The target was a ubiquitin-like domain-containing protein from Polyphaga, possibly just one domain of it: MTDTFKVNIKIRRFDLNDKPEFEVKQIDINPNLDYNSLRQFLYSYFGLKEEDDKVIKIRNQNLILVPLTNLTEVNSSDNFFIIDIAKIQDTTRSTVNLQDAYLDAVRQKIKNMESRVAKVESLMPQIQLRRQAHMEETVQNMSTRVAFLNKRIDDLTPPQWKSKMPVTIS

The starting binder was a 116-residue nanobody (VHH): QVQLVESGGGLVQPGGRLRLSCAASGFDGKPYKMQWYRQSPGTERELVAAINLILGTTDYGDSVKGRFTISRDNAKTTVYLEMNSLKPEDTATYYCSAKLGEEEYWGRGTQVTVSS

A model of the two together, with the target as the first chain:
Amino acid sequence: MTDTFKVNIKIRRFDLNDKPEFEVKQIDINPNLDYNSLRQFLYSYFGLKEEDDKVIKIRNQNLILVPLTNLTEVNSSDNFFIIDIAKIQDTTRSTVNLQDAYLDAVRQKIKNMESRVAKVESLMPQIQLRRQAHMEETVQNMSTRVAFLNKRIDDLTPPQWKSKMPVTIS
Amino acid sequence: QVQLVESGGGLVQPGGRLRLSCAASGFDGKPYKMQWYRQSPGTERELVAAINLILGTTDYGDSVKGRFTISRDNAKTTVYLEMNSLKPEDTATYYCSAKLGEEEYWGRGTQVTVSS
Repeated sequence: MTDTFKVNIKIRRFDLNDKPEFEVKQIDINPNLDYNSLRQFLYSYFGLKEEDDKVIKIRNQNLILVPLTNLTEVNSSDNFFIIDIAKIQDTTRSTVNLQDAYLDAVRQKIKNMESRVAKVESLMPQIQLRRQAHMEETVQNMSTRVAFLNKRIDDLTPPQWKSKMPVTIS
Repeated sequence: QVQLVESGGGLVQPGGRLRLSCAASGFDGKPYKMQWYRQSPGTERELVAAINLILGTTDYGDSVKGRFTISRDNAKTTVYLEMNSLKPEDTATYYCSAKLGEEEYWGRGTQVTVSS
């Protein structure tokens, strides 16, 4: 029996509509499928012909353009893929410019998040330094409180006892 | 023009076997999926078996798993249904369908009768 797994896809048909909504579907994929067979399947699935001036673009859940063969990765971390079908003319000039600007904005947000995560990871040694500084502050506060209590004990000591001490330090 | 032609139906005794064929022609492109459905009078159409002609994956209805096998001849876009251990409840009109893009095409059907 052929081993298969299910892949979630979100489809937009820009070749049919200027503002398509996502159509969510699930397809069965054989992980041993080669590129040509996968391409033939997608063309047949979407009703596309080789002579059509149309392009299939696949993005992962982070909106990063990926090869068609990423659909065959069984252990992929991606929960779904986005498949956009567009005319080559639309991808190069008019509608693509507006869409690319939007996608660039989303891509920049993702990169910003990745940078913030990387910065947090680089700050882990500094968390240890902050814990050390807090512990040193706590020790200093306790030392001050001990000095205060020692002074209070000295103030309560009868003068007769103080005169028996060998050295008085100033 | 698209045509789906079913053949191989007939009368068979319980426990017997039949092989149905569905020949597809006239498609502008290669259909990615072909399917067998069946319908008894007074019931809705029921999926029997499906095959993806490009990916080679198959699917079966629960009532026929282990008894029926779907296969293909890629050279001719022909799909076969091997039916073994036939039961009287398998009596129905069997329809072939094919998918290309958003379109689904249907044949006229072939009658299968399982009776002693």

The site centered on a target helix carrying Gln40, Phe41, Ser44 and Tyr45. The binder's CDR1 and CDR3 met it around Ser44, with CDR1 also reaching Lys49 in the following loop, while CDR2 lay against Phe41, Leu33 and Thr4. Numbering is sequential along each chain rather than by an antibody scheme. All structures and outcomes here were computed, with each mutant judged at its predicted interface, and none was measured.

## Mutant 1

The L100Y mutant was predicted to bind less tightly than the starting design. Leu100 in CDR3 had rested against the target's Ser44. With the larger tyrosine, no reliable binding pose emerged, leaving the cause unclear.

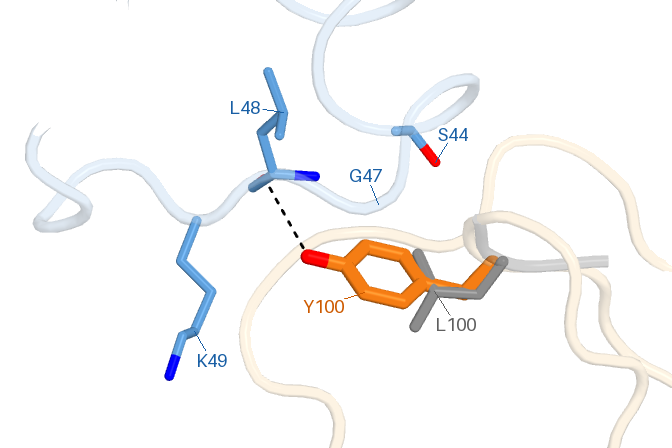
L100Y near target Ser44, Gly47, Leu48 and Lys49, with the old side chain gray, the new one orange and target residues blue. These views use one predicted model apiece and draw its polar contacts as dashes; the text goes by what most predictions agree on, which may be fewer bonds.

## Mutant 2

Combining D28E, Y32I and L100Y reduced predicted affinity. In CDR1, Asp28 had formed a salt bridge with the target's Lys49, and Tyr32 had covered target Phe41, Ser44 and Tyr45. The mutant could not be placed with confidence, and no single change could be blamed.

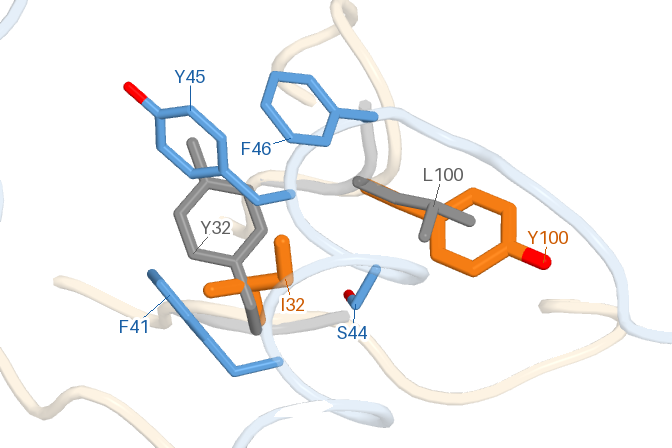
Y32I and L100Y overlaid on the earlier pose, near target Phe41, Ser44, Tyr45 and Phe46.

## Mutant 3

Modelling placed T57L below the starting design. Thr57 in CDR2 had touched the target's Thr4. Leucine removed a hydroxyl and added bulk, but the pose was too uncertain to show whether either mattered.

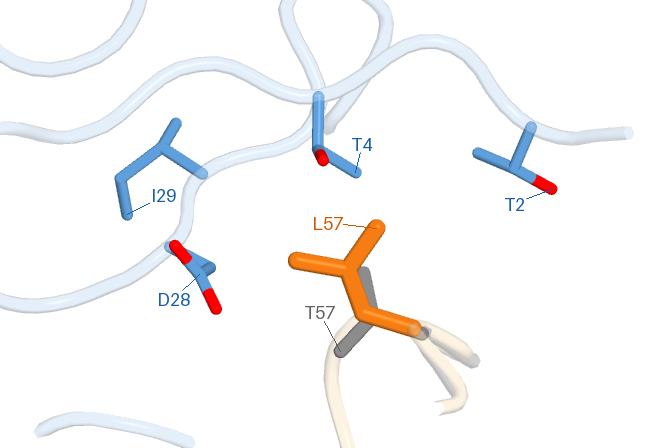
T57L overlaid on the earlier pose, near target Thr4, Asp28 and Ile29.

## Mutant 4

The mutant carrying D28Y, I54W and L100S was expected to bind more weakly. It removed the charge facing target Lys49, enlarged the CDR2 residue lying on target Gln40 and Phe41, and shrank the one beside target Ser44. No dependable pose resulted, and the effects could not be separated.

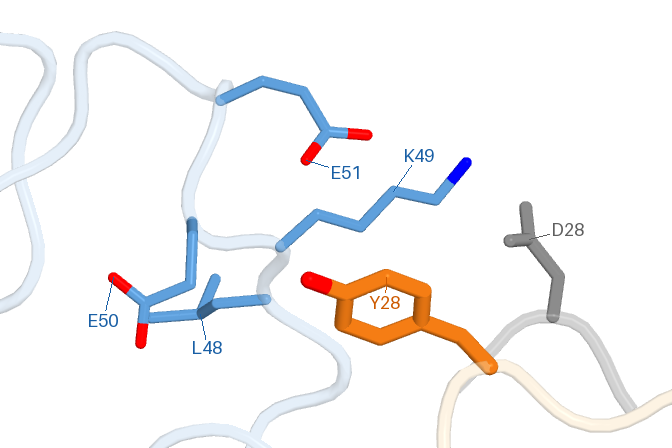
D28Y overlaid on the earlier pose, near target Leu48, Lys49 and Glu51.

## Mutant 5

Introducing D28G, L55I and E102N lowered computed affinity. The binder's Leu55 had sat against target Leu33 and Phe41, and Glu102 in CDR3 had been near the like-charged target Glu23. Asparagine removed that potential repulsion, but glycine gave up the partner for target Lys49. The mutant's placement was unresolved.

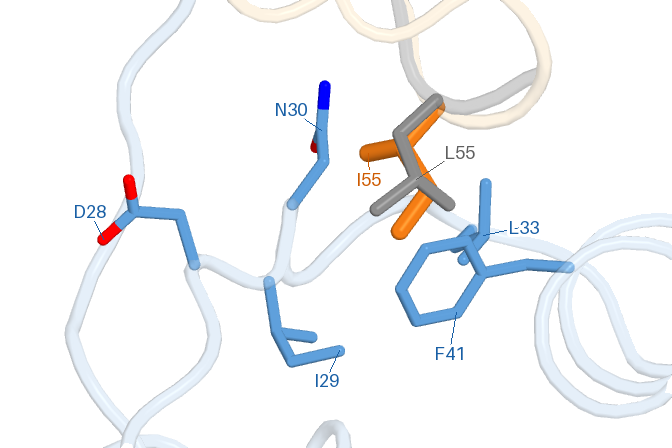
L55I overlaid on the earlier pose, near target Asn30, Leu33 and Phe41.

## Mutant 6

Y32V fell below the starting design in the predictions, again without a trustworthy pose. The binder's Tyr32 had spanned target Phe41, Ser44 and Tyr45, and a short, branched valine probably could not cover that aromatic patch as well.

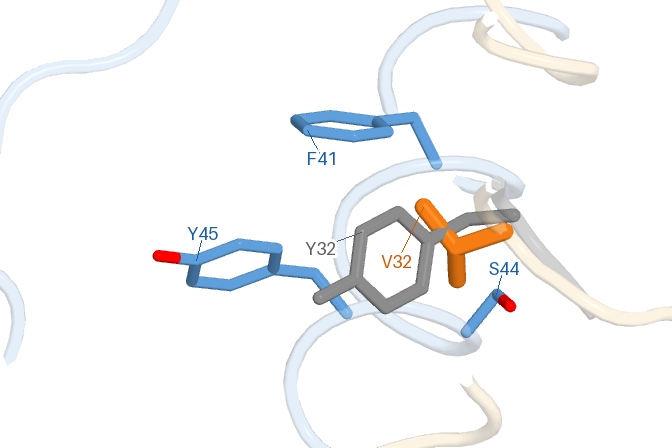
Y32V overlaid on the earlier pose, near target Phe41, Ser44 and Tyr45.

## Mutant 7

The mutant with L55Q, T57L and L100Y was predicted to bind far more tightly than the starting design, and became the best design so far. The binder's Gln55 kept leucine's packing on target Leu33 and Phe41, added hydrogen bonds to the backbone of target Asp28 and Asn30, and bonded to Asn30 through its own backbone too. An amide suits such a spot because it can both donate and accept hydrogen bonds.

Leu57 reached beyond target Thr4 to Asp28 and Asn30. Tyr100 stayed on target Ser44, added Gly47 and hydrogen-bonded to the Leu48 backbone, while the binder's unchanged Ile54 picked up target Ser37. T57L and L100Y had each fared worse alone, so Gln55 may have anchored a pose that accommodated them, but L55Q was never tried by itself.

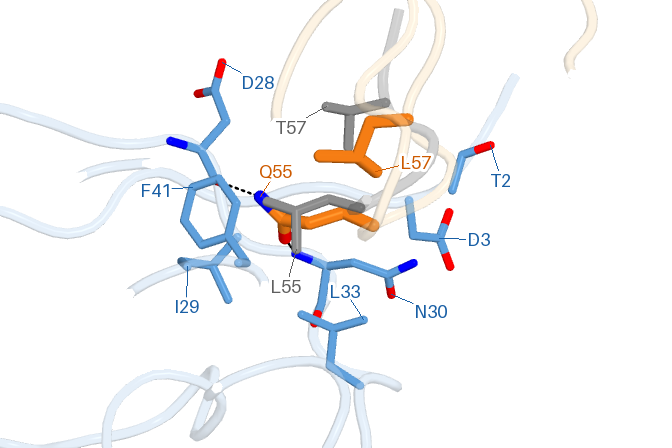
L55Q and T57L near target Asp28, Asn30, Leu33 and Phe41.

## Mutant 8

Adding P31R, L57A and T58K sharply reduced predicted affinity. The binder's Pro31 and Thr58 had only grazed target Ser44 and Met1, respectively, whereas Leu57 had lain across target Thr4, Asp28 and Asn30. Lost packing, two new positive charges or a loosened CDR1 could each have contributed, and no credible pose was found.

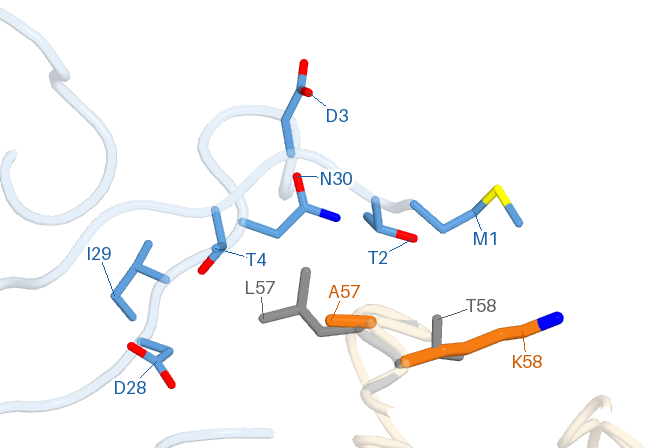
L57A and T58K overlaid on the earlier pose, near target Met1, Thr4, Asp28 and Asn30.

## Mutant 9

Modelling put K30L above the best design so far, and it was carried forward. This CDR1 position hydrogen-bonded to target Ser44 through its backbone with either side chain. The only new feature was the binder's Asp28 lying near the like-charged target Glu51, so the contacts did not explain the gain.

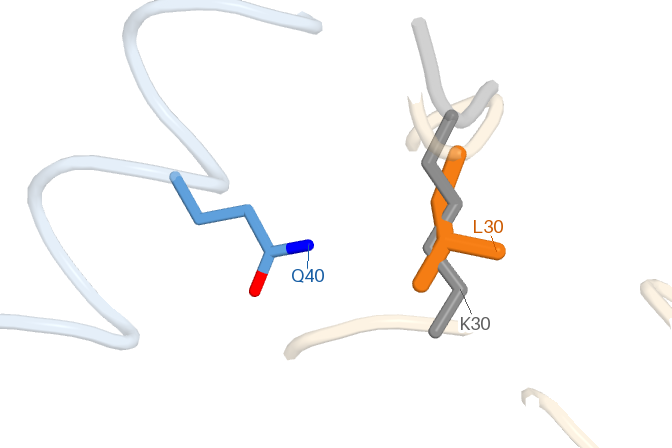
K30L near target Gln40.

## Mutant 10

The D28S mutant was expected to bind about as tightly as the best design so far, and was not kept. By then the binder's Asp28 touched target Lys49 without a salt bridge. Serine preserved that contact and removed the charge near target Glu51, suggesting that charge here mattered little overall.

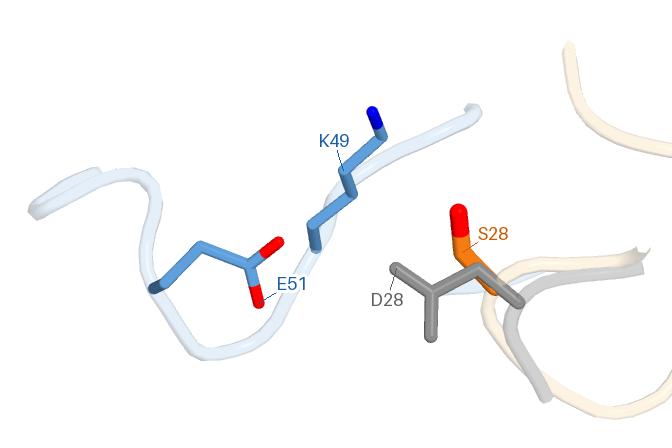
D28S near target Lys49 and Glu51.

## Mutant 11

Y100K left predicted affinity about the same, so the binder retained Tyr100. Lysine still touched target Ser44 but lost the Gly47 contact and the bond to the Leu48 backbone. Meanwhile, the binder's Asp28 regained its salt bridge with target Lys49. Either these effects offset each other or tyrosine's extra contacts were worth little.

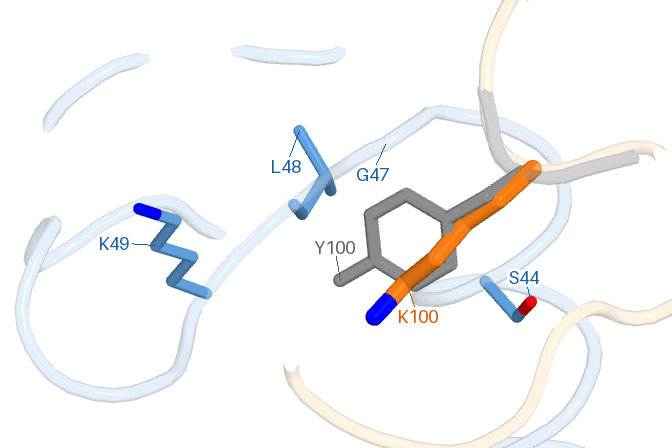
Y100K near target Ser44, Gly47, Leu48 and Lys49.

## Mutant 12

The calculations placed N52Y above the best design so far, which it replaced. Asn52 in CDR2 had contacted only the target's Phe41. Tyrosine kept that contact while also packing against and hydrogen-bonding to the target's Asp28. A ring tipped with a hydroxyl plausibly suited a space between an aromatic residue and an acidic one.

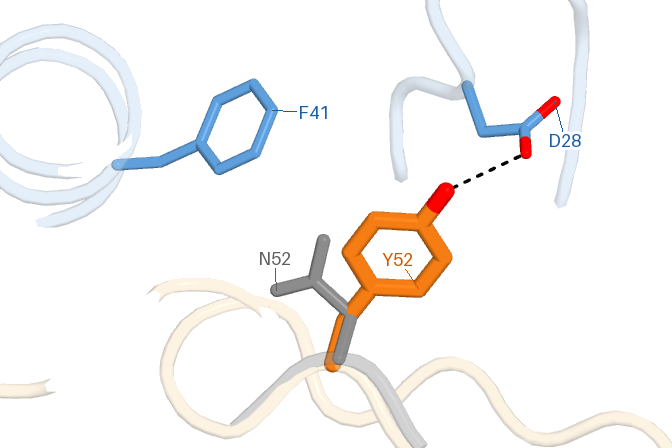
N52Y near target Asp28 and Phe41.

## Mutant 13

The mutant combining Y52V, Q55A and G101E was predicted to bind far less tightly. It removed both CDR2 side chains that hydrogen-bonded around target Asp28 and Asn30. It also replaced the flexible Gly101 in CDR3, whose backbone had bonded to that of target Ser44. No convincing pose remained, and any of these changes could have been responsible.

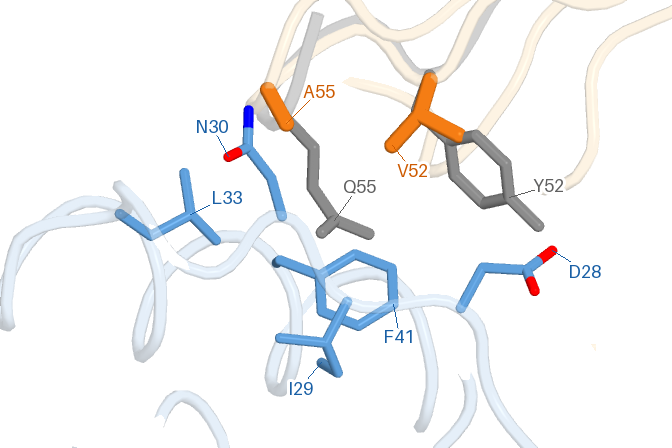
Q55A and Y52V overlaid on the earlier pose, near target Asp28, Asn30, Leu33 and Phe41.

## Mutant 14

Q55F cut computed affinity steeply. Phenylalanine still lay against target Asn30, Leu33 and Phe41, but all of glutamine's hydrogen bonds disappeared. The binder's Tyr52 also stopped packing on target Asp28, and Leu57 lost target Asn30. This single change suggested that hydrophobic contact could not replace the bonds holding CDR2 to the target backbone.

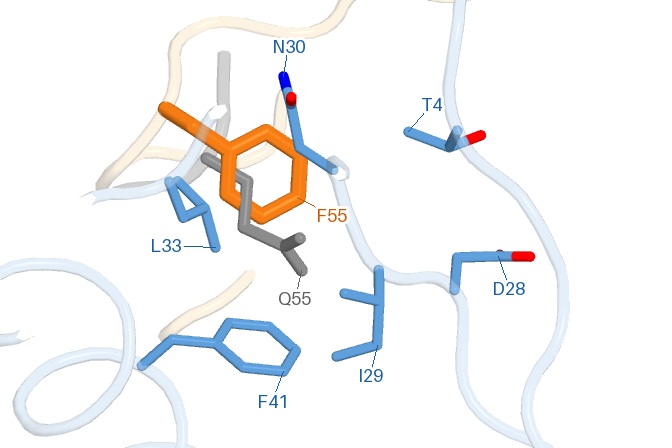
Q55F near target Asp28, Asn30, Leu33 and Phe41.

## Mutant 15

Modelling placed Y32S far below the best design so far. Serine still touched target Phe41, Ser44 and Tyr45 and kept the backbone hydrogen bond to Ser44, and the binder's Leu57 even gained target Ile29. The contacts alone did not explain the drop, though serine presumably buried much less surface than a ring.

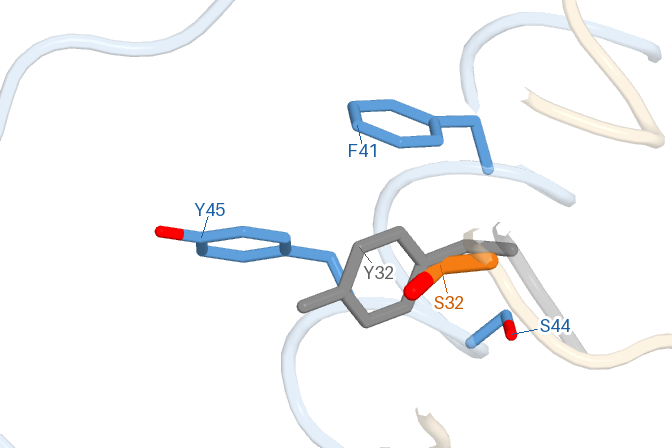
Y32S near target Phe41, Ser44 and Tyr45.

## Mutant 16

The Y52R mutant was expected to bind much more weakly. Arginine formed a salt bridge with the target's Asp28 and hydrogen-bonded to its backbone, but lost target Phe41, which both asparagine and tyrosine had touched. Charge pairing apparently could not make up for that packing.

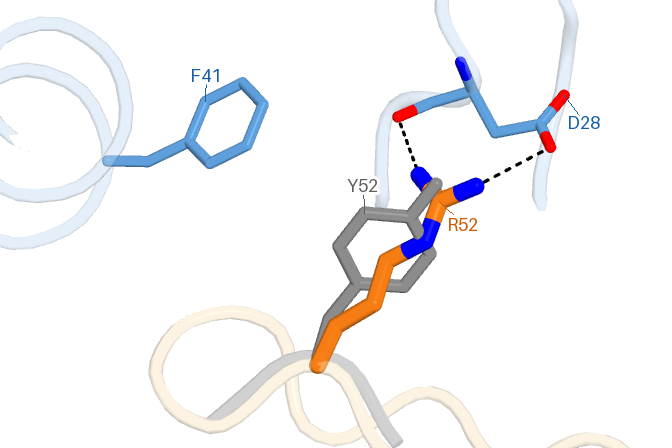
Y52R near target Asp28 and Phe41.

## Mutant 17

Introducing Y32H reduced predicted affinity, though less severely than serine had. Histidine retained the contacts with target Phe41, Ser44 and Tyr45 and the backbone bond, and the binder's Glu102 gained a salt bridge with target Lys25. Its smaller, more polar ring probably replaced tyrosine only partly, consistent with this patch preferring a large aromatic group.

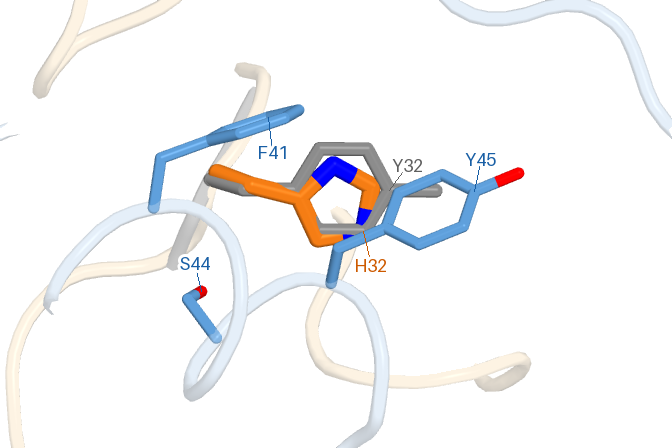
Y32H near target Phe41, Ser44 and Tyr45.

## The overall best design

Mutant 12 was the best overall, with a confidently modelled interface and far stronger predicted binding than the start. It carried K30L, N52Y, L55Q, T57L and L100Y: QVQLVESGGGLVQPGGRLRLSCAASGFDGLPYKMQWYRQSPGTERELVAAIYLIQGLTDYGDSVKGRFTISRDNAKTTVYLEMNSLKPEDTATYYCSAKYGEEEYWGRGTQVTVSS

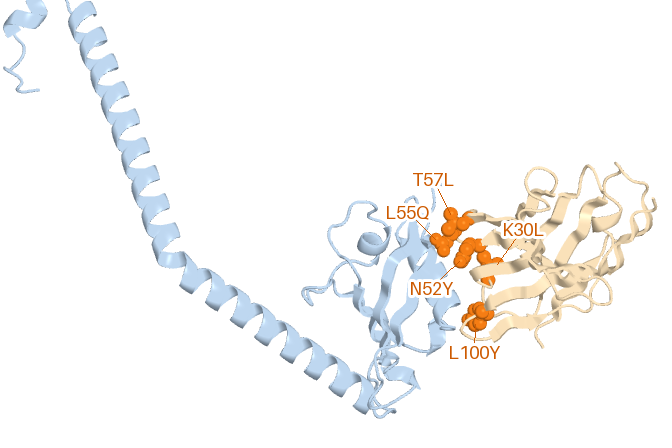
The whole final complex, with the target pale blue, the binder pale orange and the side chains that differ from the start as orange spheres.

The predictions favored a binder that covered the target's Phe41, Ser44 and Tyr45 while hydrogen-bonding around its Asp28 and Asn30. The clearest preferences in the binder were Tyr32 for a large ring on the helix, Tyr52 to link target Phe41 with target Asp28, and Gln55 for an amide against the target backbone. Binder Ile54 and Leu57 supplied surrounding hydrophobic packing, with leucine favored only alongside other changes, and the backbones of binder residues 30, 32 and 101 held target Ser44. Leucine beat lysine at binder position 30 for unclear reasons, while positions 28 and 100 tolerated serine and lysine, respectively, in the improved design.

The predictions argued against shrinking the binder's Tyr32, trading the hydrogen bonds of Gln55 for hydrophobic bulk, or giving up the packing of Tyr52 on target Phe41 for a salt bridge.